# An antibody Fv against a Thermaceae C39 peptidase domain protein

The starting design is an antibody Fv set against a cysteine peptidase family C39 domain-containing protein from Thermaceae. All structures and binding effects here are computed predictions, not measurements. Residues are numbered sequentially along each chain, without an antibody numbering scheme.

Target: MKAYRVDLEGLADYFRRGGLPVIGHVTKPQLHFLVIAGIVDPPGDGPAQVLLADPSWGRRIVPIEALVTEKGFSGVILLALPRSAAQMGRVRANQEAELSWALSRLRRLEALGGRWP

Starting design: VH: DVQLQESGPSLVKPSQTLSLTCSVTGDSKTDYGLSWIRKFPGNRLEYMGYVRHFGYPVYNPSLKSRISITRDTSKNQYYLDLNSVTTEDTATYYCANKGMKYWGQGTLVTVSA VL: DIVLTQSPATLSVTPGNSVSLSCRASQSVKDELHWYQQKSHESPRLLIKYAEYLESGIPSRFSGSGSGTDFTLSINSVETEDFGMYFCQQTLGEHRTFGGGTKLEIK

The Fv sits over the target's Asp41–Ala48 loop and the helices on either side. In CDR-H3, heavy-chain Asn97, Lys98 and Gly99 hydrogen-bond to target Asp45. In CDR-H2, heavy-chain Arg52 forms a salt bridge with target Asp41, while heavy-chain Phe54 rests on target Leu8, Glu9 and Ile64. Light-chain Glu32, Tyr50 and Tyr53 cover the target helix bearing Arg107, Glu110 and Ala111.

Each variant is built on, and compared with, the best design so far, which we call the baseline.

## Variant 1

As a variant of the baseline, heavy-chain Phe54→Ser + light-chain Tyr53→Trp is predicted to be a weaker binder. It has no reliable pose, so we can only reason from the old contacts. Serine probably cannot cover target Leu8 and Ile64 as the phenyl ring does, and tryptophan may be too bulky against target Ala111.

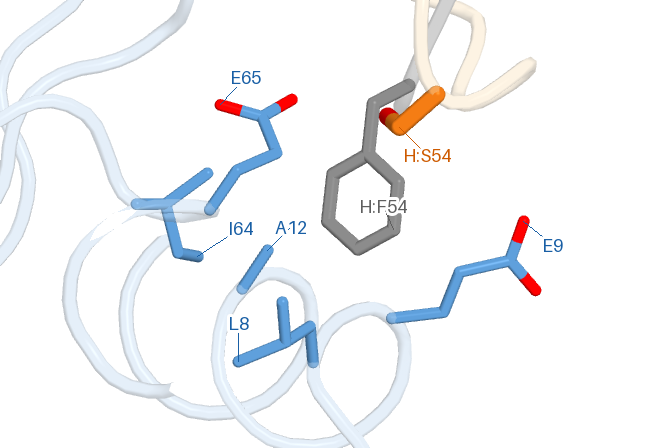
Heavy-chain Phe54→Ser near target Leu8, Glu9 and Ile64, with the old side chain gray, the new one orange and target residues blue. Only one of the repeated predictions is pictured each time, with dashes for its possible hydrogen bonds; a bond that most other predictions lack is treated as absent in the text.

## Variant 2

With heavy-chain Gly99→Tyr + light-chain Tyr50→Asn, predicted binding is poorer, and the placement becomes uncertain. Gly99 bonds to target Asp45 through its backbone, where a ring may not fit. Asparagine also gives up the broad face that Tyr50 lays across target Pro43, Arg107, Glu110 and Ala111.

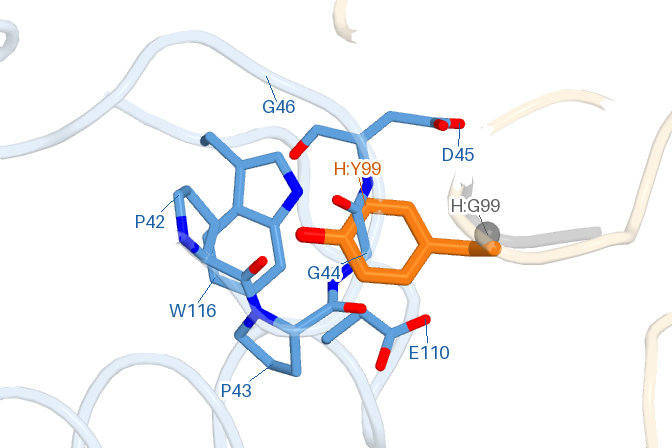
Heavy-chain Gly99→Tyr, laid onto the baseline pose, beside target Pro42–Gly46.

## Variant 3

The heavy-chain Gly99→Arg + light-chain Tyr50→Lys variant is expected to engage the target less strongly than the baseline. Positive charges might seem suited to target Asp45 and Glu110, yet no dependable complex emerges. Glycine's compactness and tyrosine's flat ring may matter more than charge, and lysine could also be repelled by target Arg107.

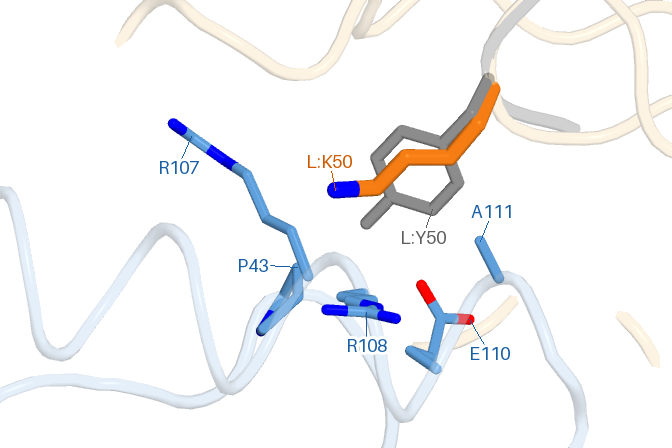
Light-chain Tyr50→Lys, laid onto the baseline pose, near target Pro43, Arg107, Glu110 and Ala111.

## Variant 4

For heavy-chain Lys98→Arg + light-chain Tyr53→Met, the computed affinity is lower than the baseline's. Lys98 hydrogen-bonds to target Asp45 and the Pro42 backbone, which arginine could in principle also do. Methionine removes the ring lying on target Ala111. Without a trustworthy pose, we cannot tell which replacement is responsible.

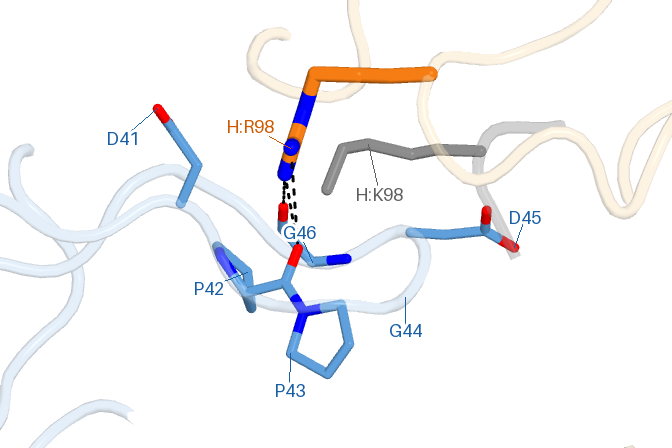
Heavy-chain Lys98→Arg beside target Asp41–Gly46.

## Variant 5

Relative to the baseline, heavy-chain His53→Glu + heavy-chain Lys98→Arg is predicted to bind far better. His53 only grazes target Glu65, whereas Glu53 forms a salt bridge with target Arg16 and hydrogen-bonds to Arg16 and the Ala48 backbone, despite lying near the like-charged Asp41. Arg98 keeps lysine's hydrogen bonds and adds packing against target Pro43 and Gly44.

Nearby, heavy-chain Tyr56 trades its packing on target Asp13 for Arg16, and heavy-chain Tyr32 comes off target Asp45. The gain plausibly reflects a better charge match and a closer fit to the loop, though neither replacement is isolated. Both carry forward into the new baseline.

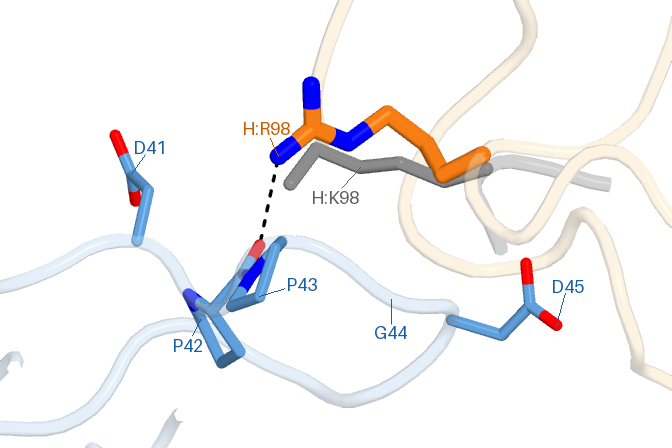
Heavy-chain Lys98→Arg beside target Asp41–Asp45.

## Variant 6

Heavy-chain Arg52→Lys + light-chain Leu92→Gln is modelled as about as effective a binder as the baseline, which we keep. Lysine preserves the salt bridge to target Asp41 but loses the hydrogen bond to the Gly46 backbone. Gln92 lacks leucine's backbone bond to target Arg107, and heavy-chain Glu53 loses its salt bridge with target Arg16. These losses cost surprisingly little, perhaps because the Asp41 pairing survives.

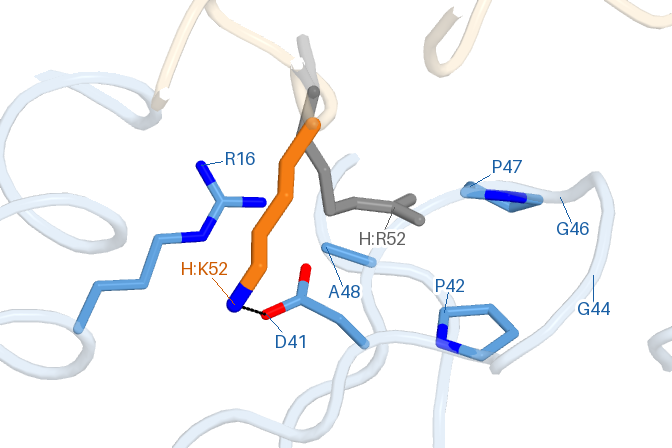
Heavy-chain Arg52→Lys near target Arg16, Asp41 and Gly46.

## Variant 7

If we make heavy-chain Glu53→Ile + heavy-chain Tyr56→Gln, binding is expected to be much poorer. Both original side chains touch target Arg16, one through charge and the other through packing. With them gone the Fv shifts: Ile53 lands on target Val6, Gly10 and Tyr14, and Gln56 finds no lasting partner. Heavy-chain Tyr32 also leaves target Gly46 and Pro47. The hold on Arg16 seems to help set the pose.

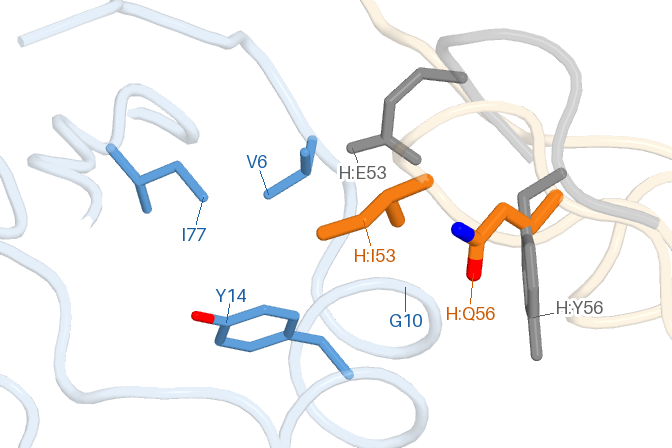
Heavy-chain Glu53→Ile + Tyr56→Gln, with the old binder laid onto the new pose, near target Val6, Gly10 and Tyr14.

## Variant 8

The heavy-chain Gly99→Tyr + light-chain Tyr53→Phe variant is predicted to engage the target far less strongly, and it settles into no clear orientation. Phenylalanine retains the ring that meets target Ala111 and Leu112, dropping only a hydroxyl. Suspicion therefore falls mainly on crowding at Gly99, next to target Asp45, consistent with variants 2 and 3.

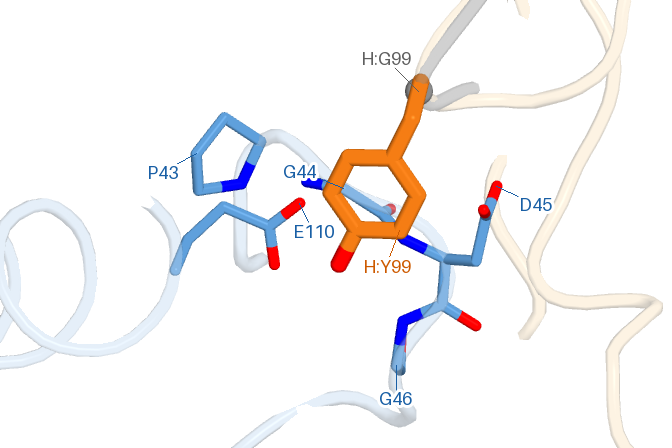
Heavy-chain Gly99→Tyr, laid onto the baseline pose, beside target Pro43–Gly46 and Glu110.

## Variant 9

The predicted affinity of light-chain Glu32→Ile + light-chain Thr91→Ile is higher than the baseline's. Ile32 gives up a salt bridge to target Arg107 but still packs against it, and Ile91 brushes target Pro43 as well as Arg107. Light-chain Tyr50 regains its packing on Arg107, and light-chain Lys49 its bond to the target Glu110 backbone.

An exposed salt bridge often earns little in water, so a nonpolar surface against arginine's aliphatic stem may serve better. The pair carries forward as the new baseline.

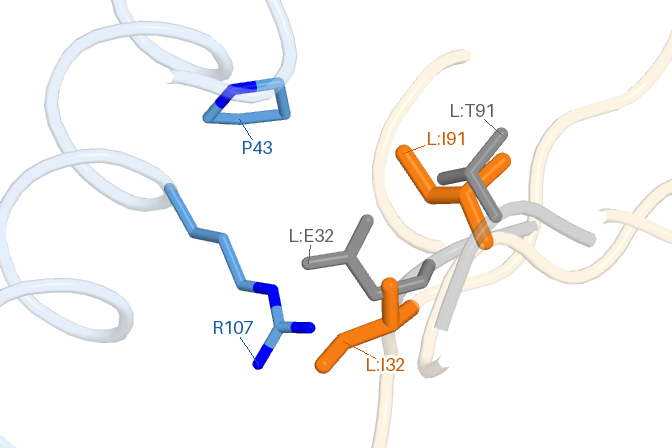
Light-chain Glu32→Ile + Thr91→Ile near target Pro43 and Arg107.

## Variant 10

Against this baseline, heavy-chain Lys29→Asn + heavy-chain Thr30→Ser is predicted to bind worse. In CDR-H1, Lys29 only skims target Asp45, and Thr30 and both new residues make no persistent contact. Heavy-chain Arg52 loses its bond to the target Gly46 backbone, while heavy-chain Tyr56 picks up target Arg17. The cause may be indirect, through loop shape or a lost attraction to the acidic target loop.

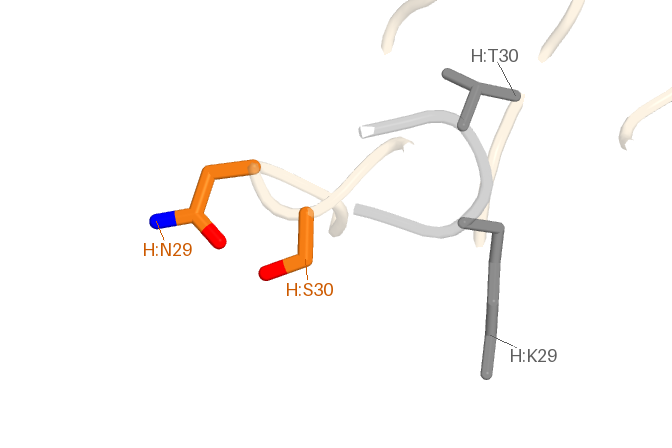
Heavy-chain Lys29→Asn + Thr30→Ser, with the old binder laid onto the new pose and no target residue near enough to draw.

## Variant 11

Heavy-chain Lys29→Asn + light-chain Leu92→Tyr yields a much weaker binder in the model. Asn29 again stays clear of the target, and Tyr92 keeps only a glancing contact with target Arg107 in place of a backbone hydrogen bond. Heavy-chain Arg52 and Phe54 lose target Gly46 and Leu8, respectively. New contacts from heavy-chain Tyr56 to target Arg17 and heavy-chain Arg98 to target Gly44 apparently do not compensate.

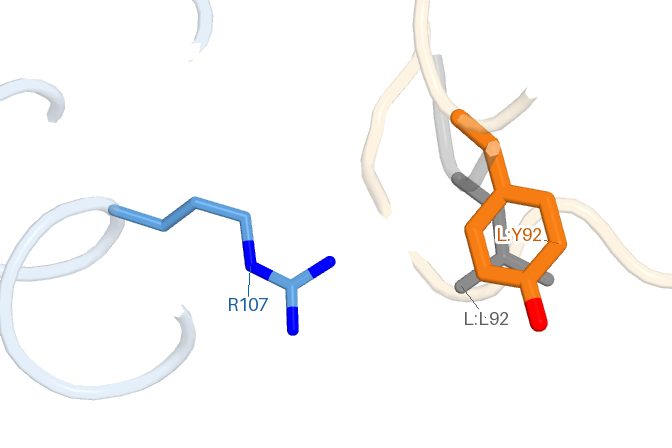
Light-chain Leu92→Tyr beside target Arg107.

## Variant 12

With heavy-chain Lys29→Asn + light-chain His95→Pro, computed binding is much poorer. Neither new residue holds the target, yet heavy-chain Glu53 loses its salt bridge and backbone bond to target Arg16, and light-chain Leu92 releases target Arg107. Heavy-chain Phe54 bonds to Arg16 instead. This looks like a rearrangement at a distance, whose origin the contacts do not reveal.

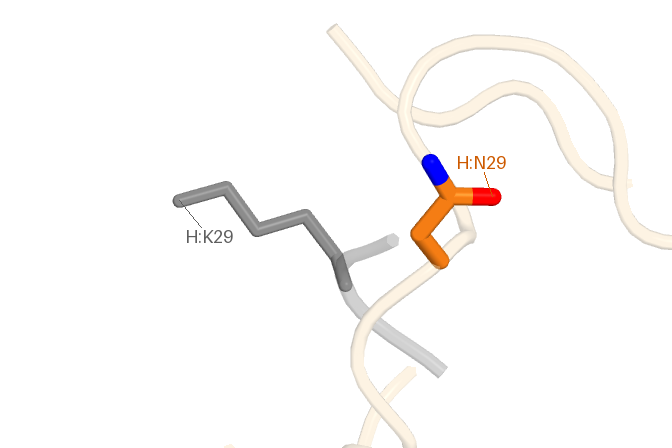
Heavy-chain Lys29→Asn, with the old binder laid onto the new pose and no target residue in drawing range.

## Variant 13

The heavy-chain Thr30→Ser + heavy-chain Leu34→Arg variant is expected to engage the target far less strongly. Neither position has a stable target contact before or after. Position 34 usually faces the domain's core, where a charge could distort the loops above it. That would fit the contacts lost from heavy-chain Arg52 to target Gly46, heavy-chain Phe54 to target Leu8, and light-chain Arg96 to target Pro43.

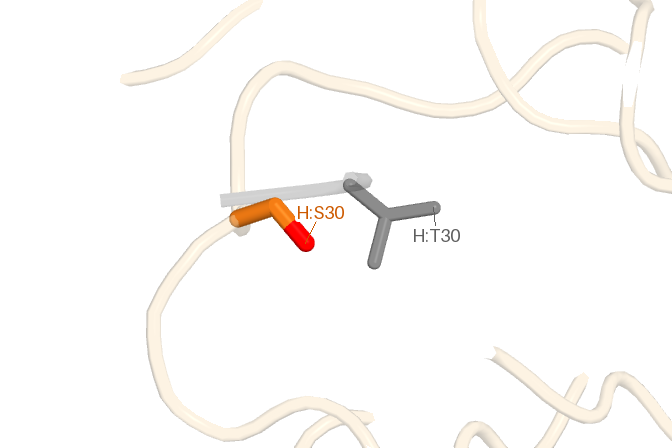
Heavy-chain Thr30→Ser, with the old binder laid onto the new pose and no target residue close enough to show.

## Variant 14

Light-chain Leu92→Tyr + light-chain His95→Pro leaves predicted affinity about the same, so the baseline stands. Position 92 loses its backbone bond to target Arg107, but neighboring light-chain Ile91 takes over, and position 95 remains off the interface. Since these replacements are tolerated together, heavy-chain Lys29→Asn becomes the likelier source of the losses in variants 11 and 12.

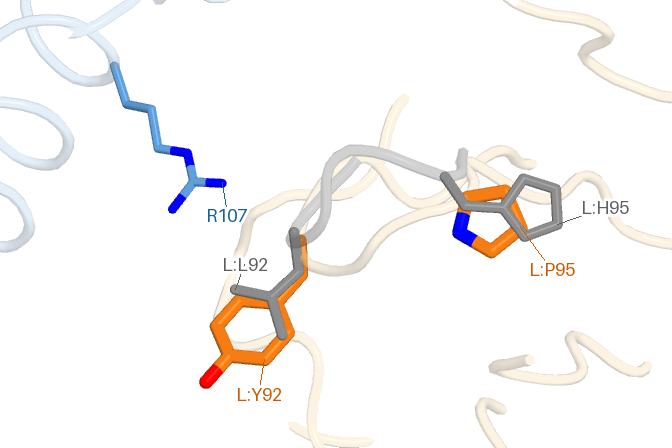
Light-chain Leu92→Tyr + His95→Pro near target Arg107.

## Variant 15

Relative to the baseline, heavy-chain Glu53→Asp + heavy-chain Arg98→Val is predicted to bind far worse, with no convincing placement. Aspartate keeps the charge but may be too short to span target Arg16 and Ala48. Valine can neither donate a side-chain hydrogen bond to the target Pro42 backbone nor stretch along Pro43 as arginine does.

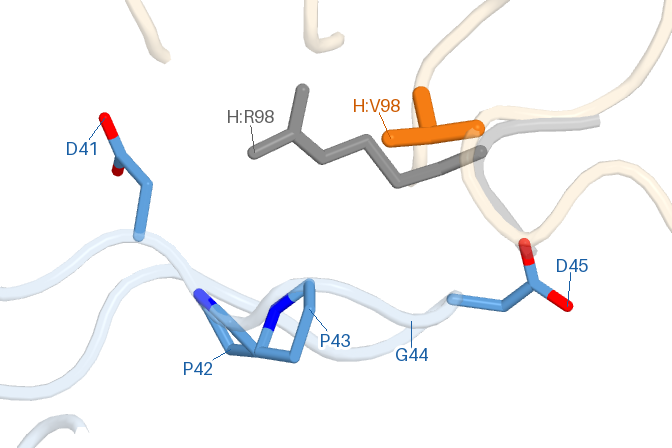
Heavy-chain Arg98→Val, laid onto the baseline pose, beside target Asp41–Asp45.

## Variant 16

Heavy-chain Arg98→Asp + light-chain Tyr53→Arg is expected to be a much weaker binder, and its position on the target is unresolved. Aspartate would bring a negative charge to a target loop already carrying Asp41 and Asp45. Arginine meanwhile puts a flexible, charged side chain where a ring covered target Ala111. Either could be damaging.

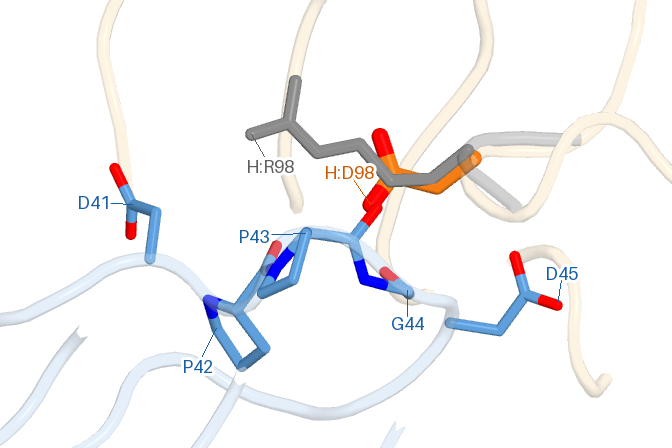
Heavy-chain Arg98→Asp, laid onto the baseline pose, beside target Asp41–Asp45.

## Variant 17

If we make heavy-chain Arg98→Gly + light-chain Tyr50→Asp, predicted binding is much poorer and no credible pose remains. Glycine removes the side chain that holds target Pro42 and Pro43. Aspartate strips the aromatic cover from target Arg107, Glu110 and Ala111, and may repel Glu110. The loop and helix contacts probably suffer together.

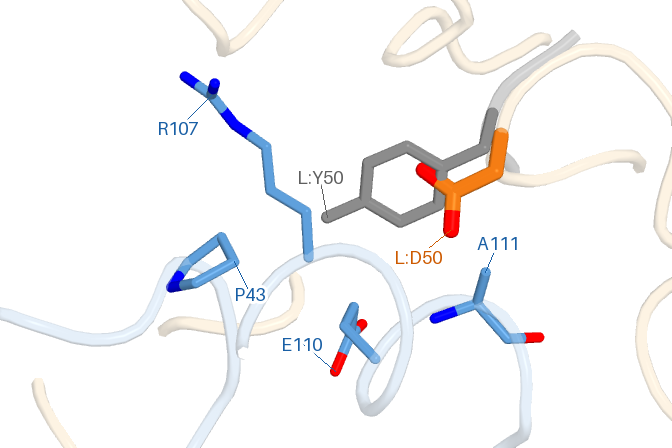
Light-chain Tyr50→Asp, laid onto the baseline pose, near target Pro43, Arg107, Glu110 and Ala111.

## Variant 18

The light-chain Ile32→Val + light-chain Tyr50→Gln variant is modelled as engaging the target far less strongly. Valine still packs against target Arg107. Glutamine reaches target Ala111 and bonds to the Arg107 backbone, but loses tyrosine's packing on Arg107 and Glu110, while light-chain Leu92 also lets go of Arg107. A new hydrogen bond seems a poor exchange for the lost nonpolar surface.

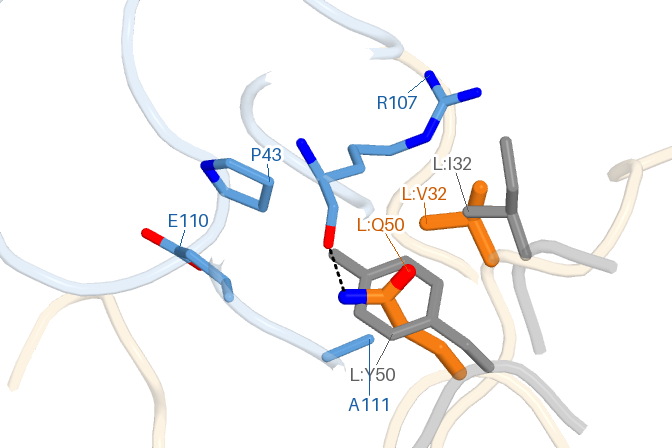
Light-chain Ile32→Val + Tyr50→Gln near target Pro43, Arg107, Glu110 and Ala111.

## The final design and what the target wants

The best design is variant 9, carrying heavy-chain His53→Glu + Lys98→Arg and light-chain Glu32→Ile + Thr91→Ile. It is predicted to bind far better than the start, with a confidently modelled interface.

Final design: VH: DVQLQESGPSLVKPSQTLSLTCSVTGDSKTDYGLSWIRKFPGNRLEYMGYVREFGYPVYNPSLKSRISITRDTSKNQYYLDLNSVTTEDTATYYCANRGMKYWGQGTLVTVSA VL: DIVLTQSPATLSVTPGNSVSLSCRASQSVKDILHWYQQKSHESPRLLIKYAEYLESGIPSRFSGSGSGTDFTLSINSVETEDFGMYFCQQILGEHRTFGGGTKLEIK

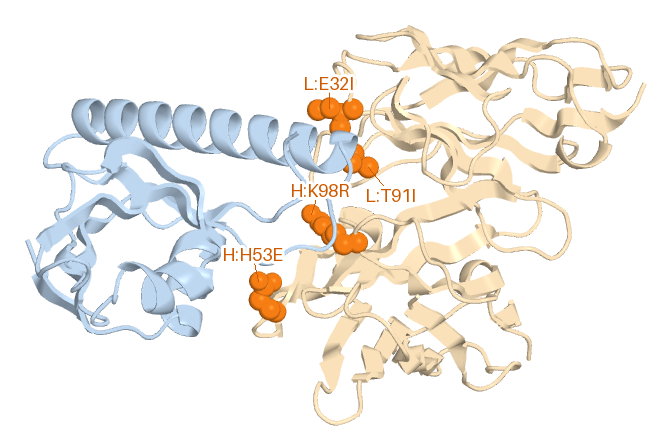
The whole final complex, with the target pale blue, the binder pale orange and side chains that differ from the start as orange spheres.

Because replacements came in pairs, preferences at single positions are inferences. At the target's Asp41–Ala48 loop, the predictions favor hydrogen-bond donors and a close fit: heavy-chain Asn97, a long, basic Arg98 and a compact Gly99. Heavy-chain position 52 suits a positive charge facing target Asp41, with lysine apparently tolerated in place of arginine. Around target Arg16 and Leu8, they favor heavy-chain Glu53 backed by the rings of Phe54 and Tyr56.

On the target's Arg107–Ala111 helix, they favor aromatic and nonpolar cover from light-chain Tyr50, Tyr53, Ile32 and Ile91, while light-chain positions 92 and 95 look more permissive. They argue against bulk at heavy-chain 99, short or acidic side chains at heavy-chain 98, and trading light-chain Tyr50 for a nonaromatic polar residue. Heavy-chain Lys29, Thr30 and Leu34 also seem best left alone, despite having little or no contact with the target.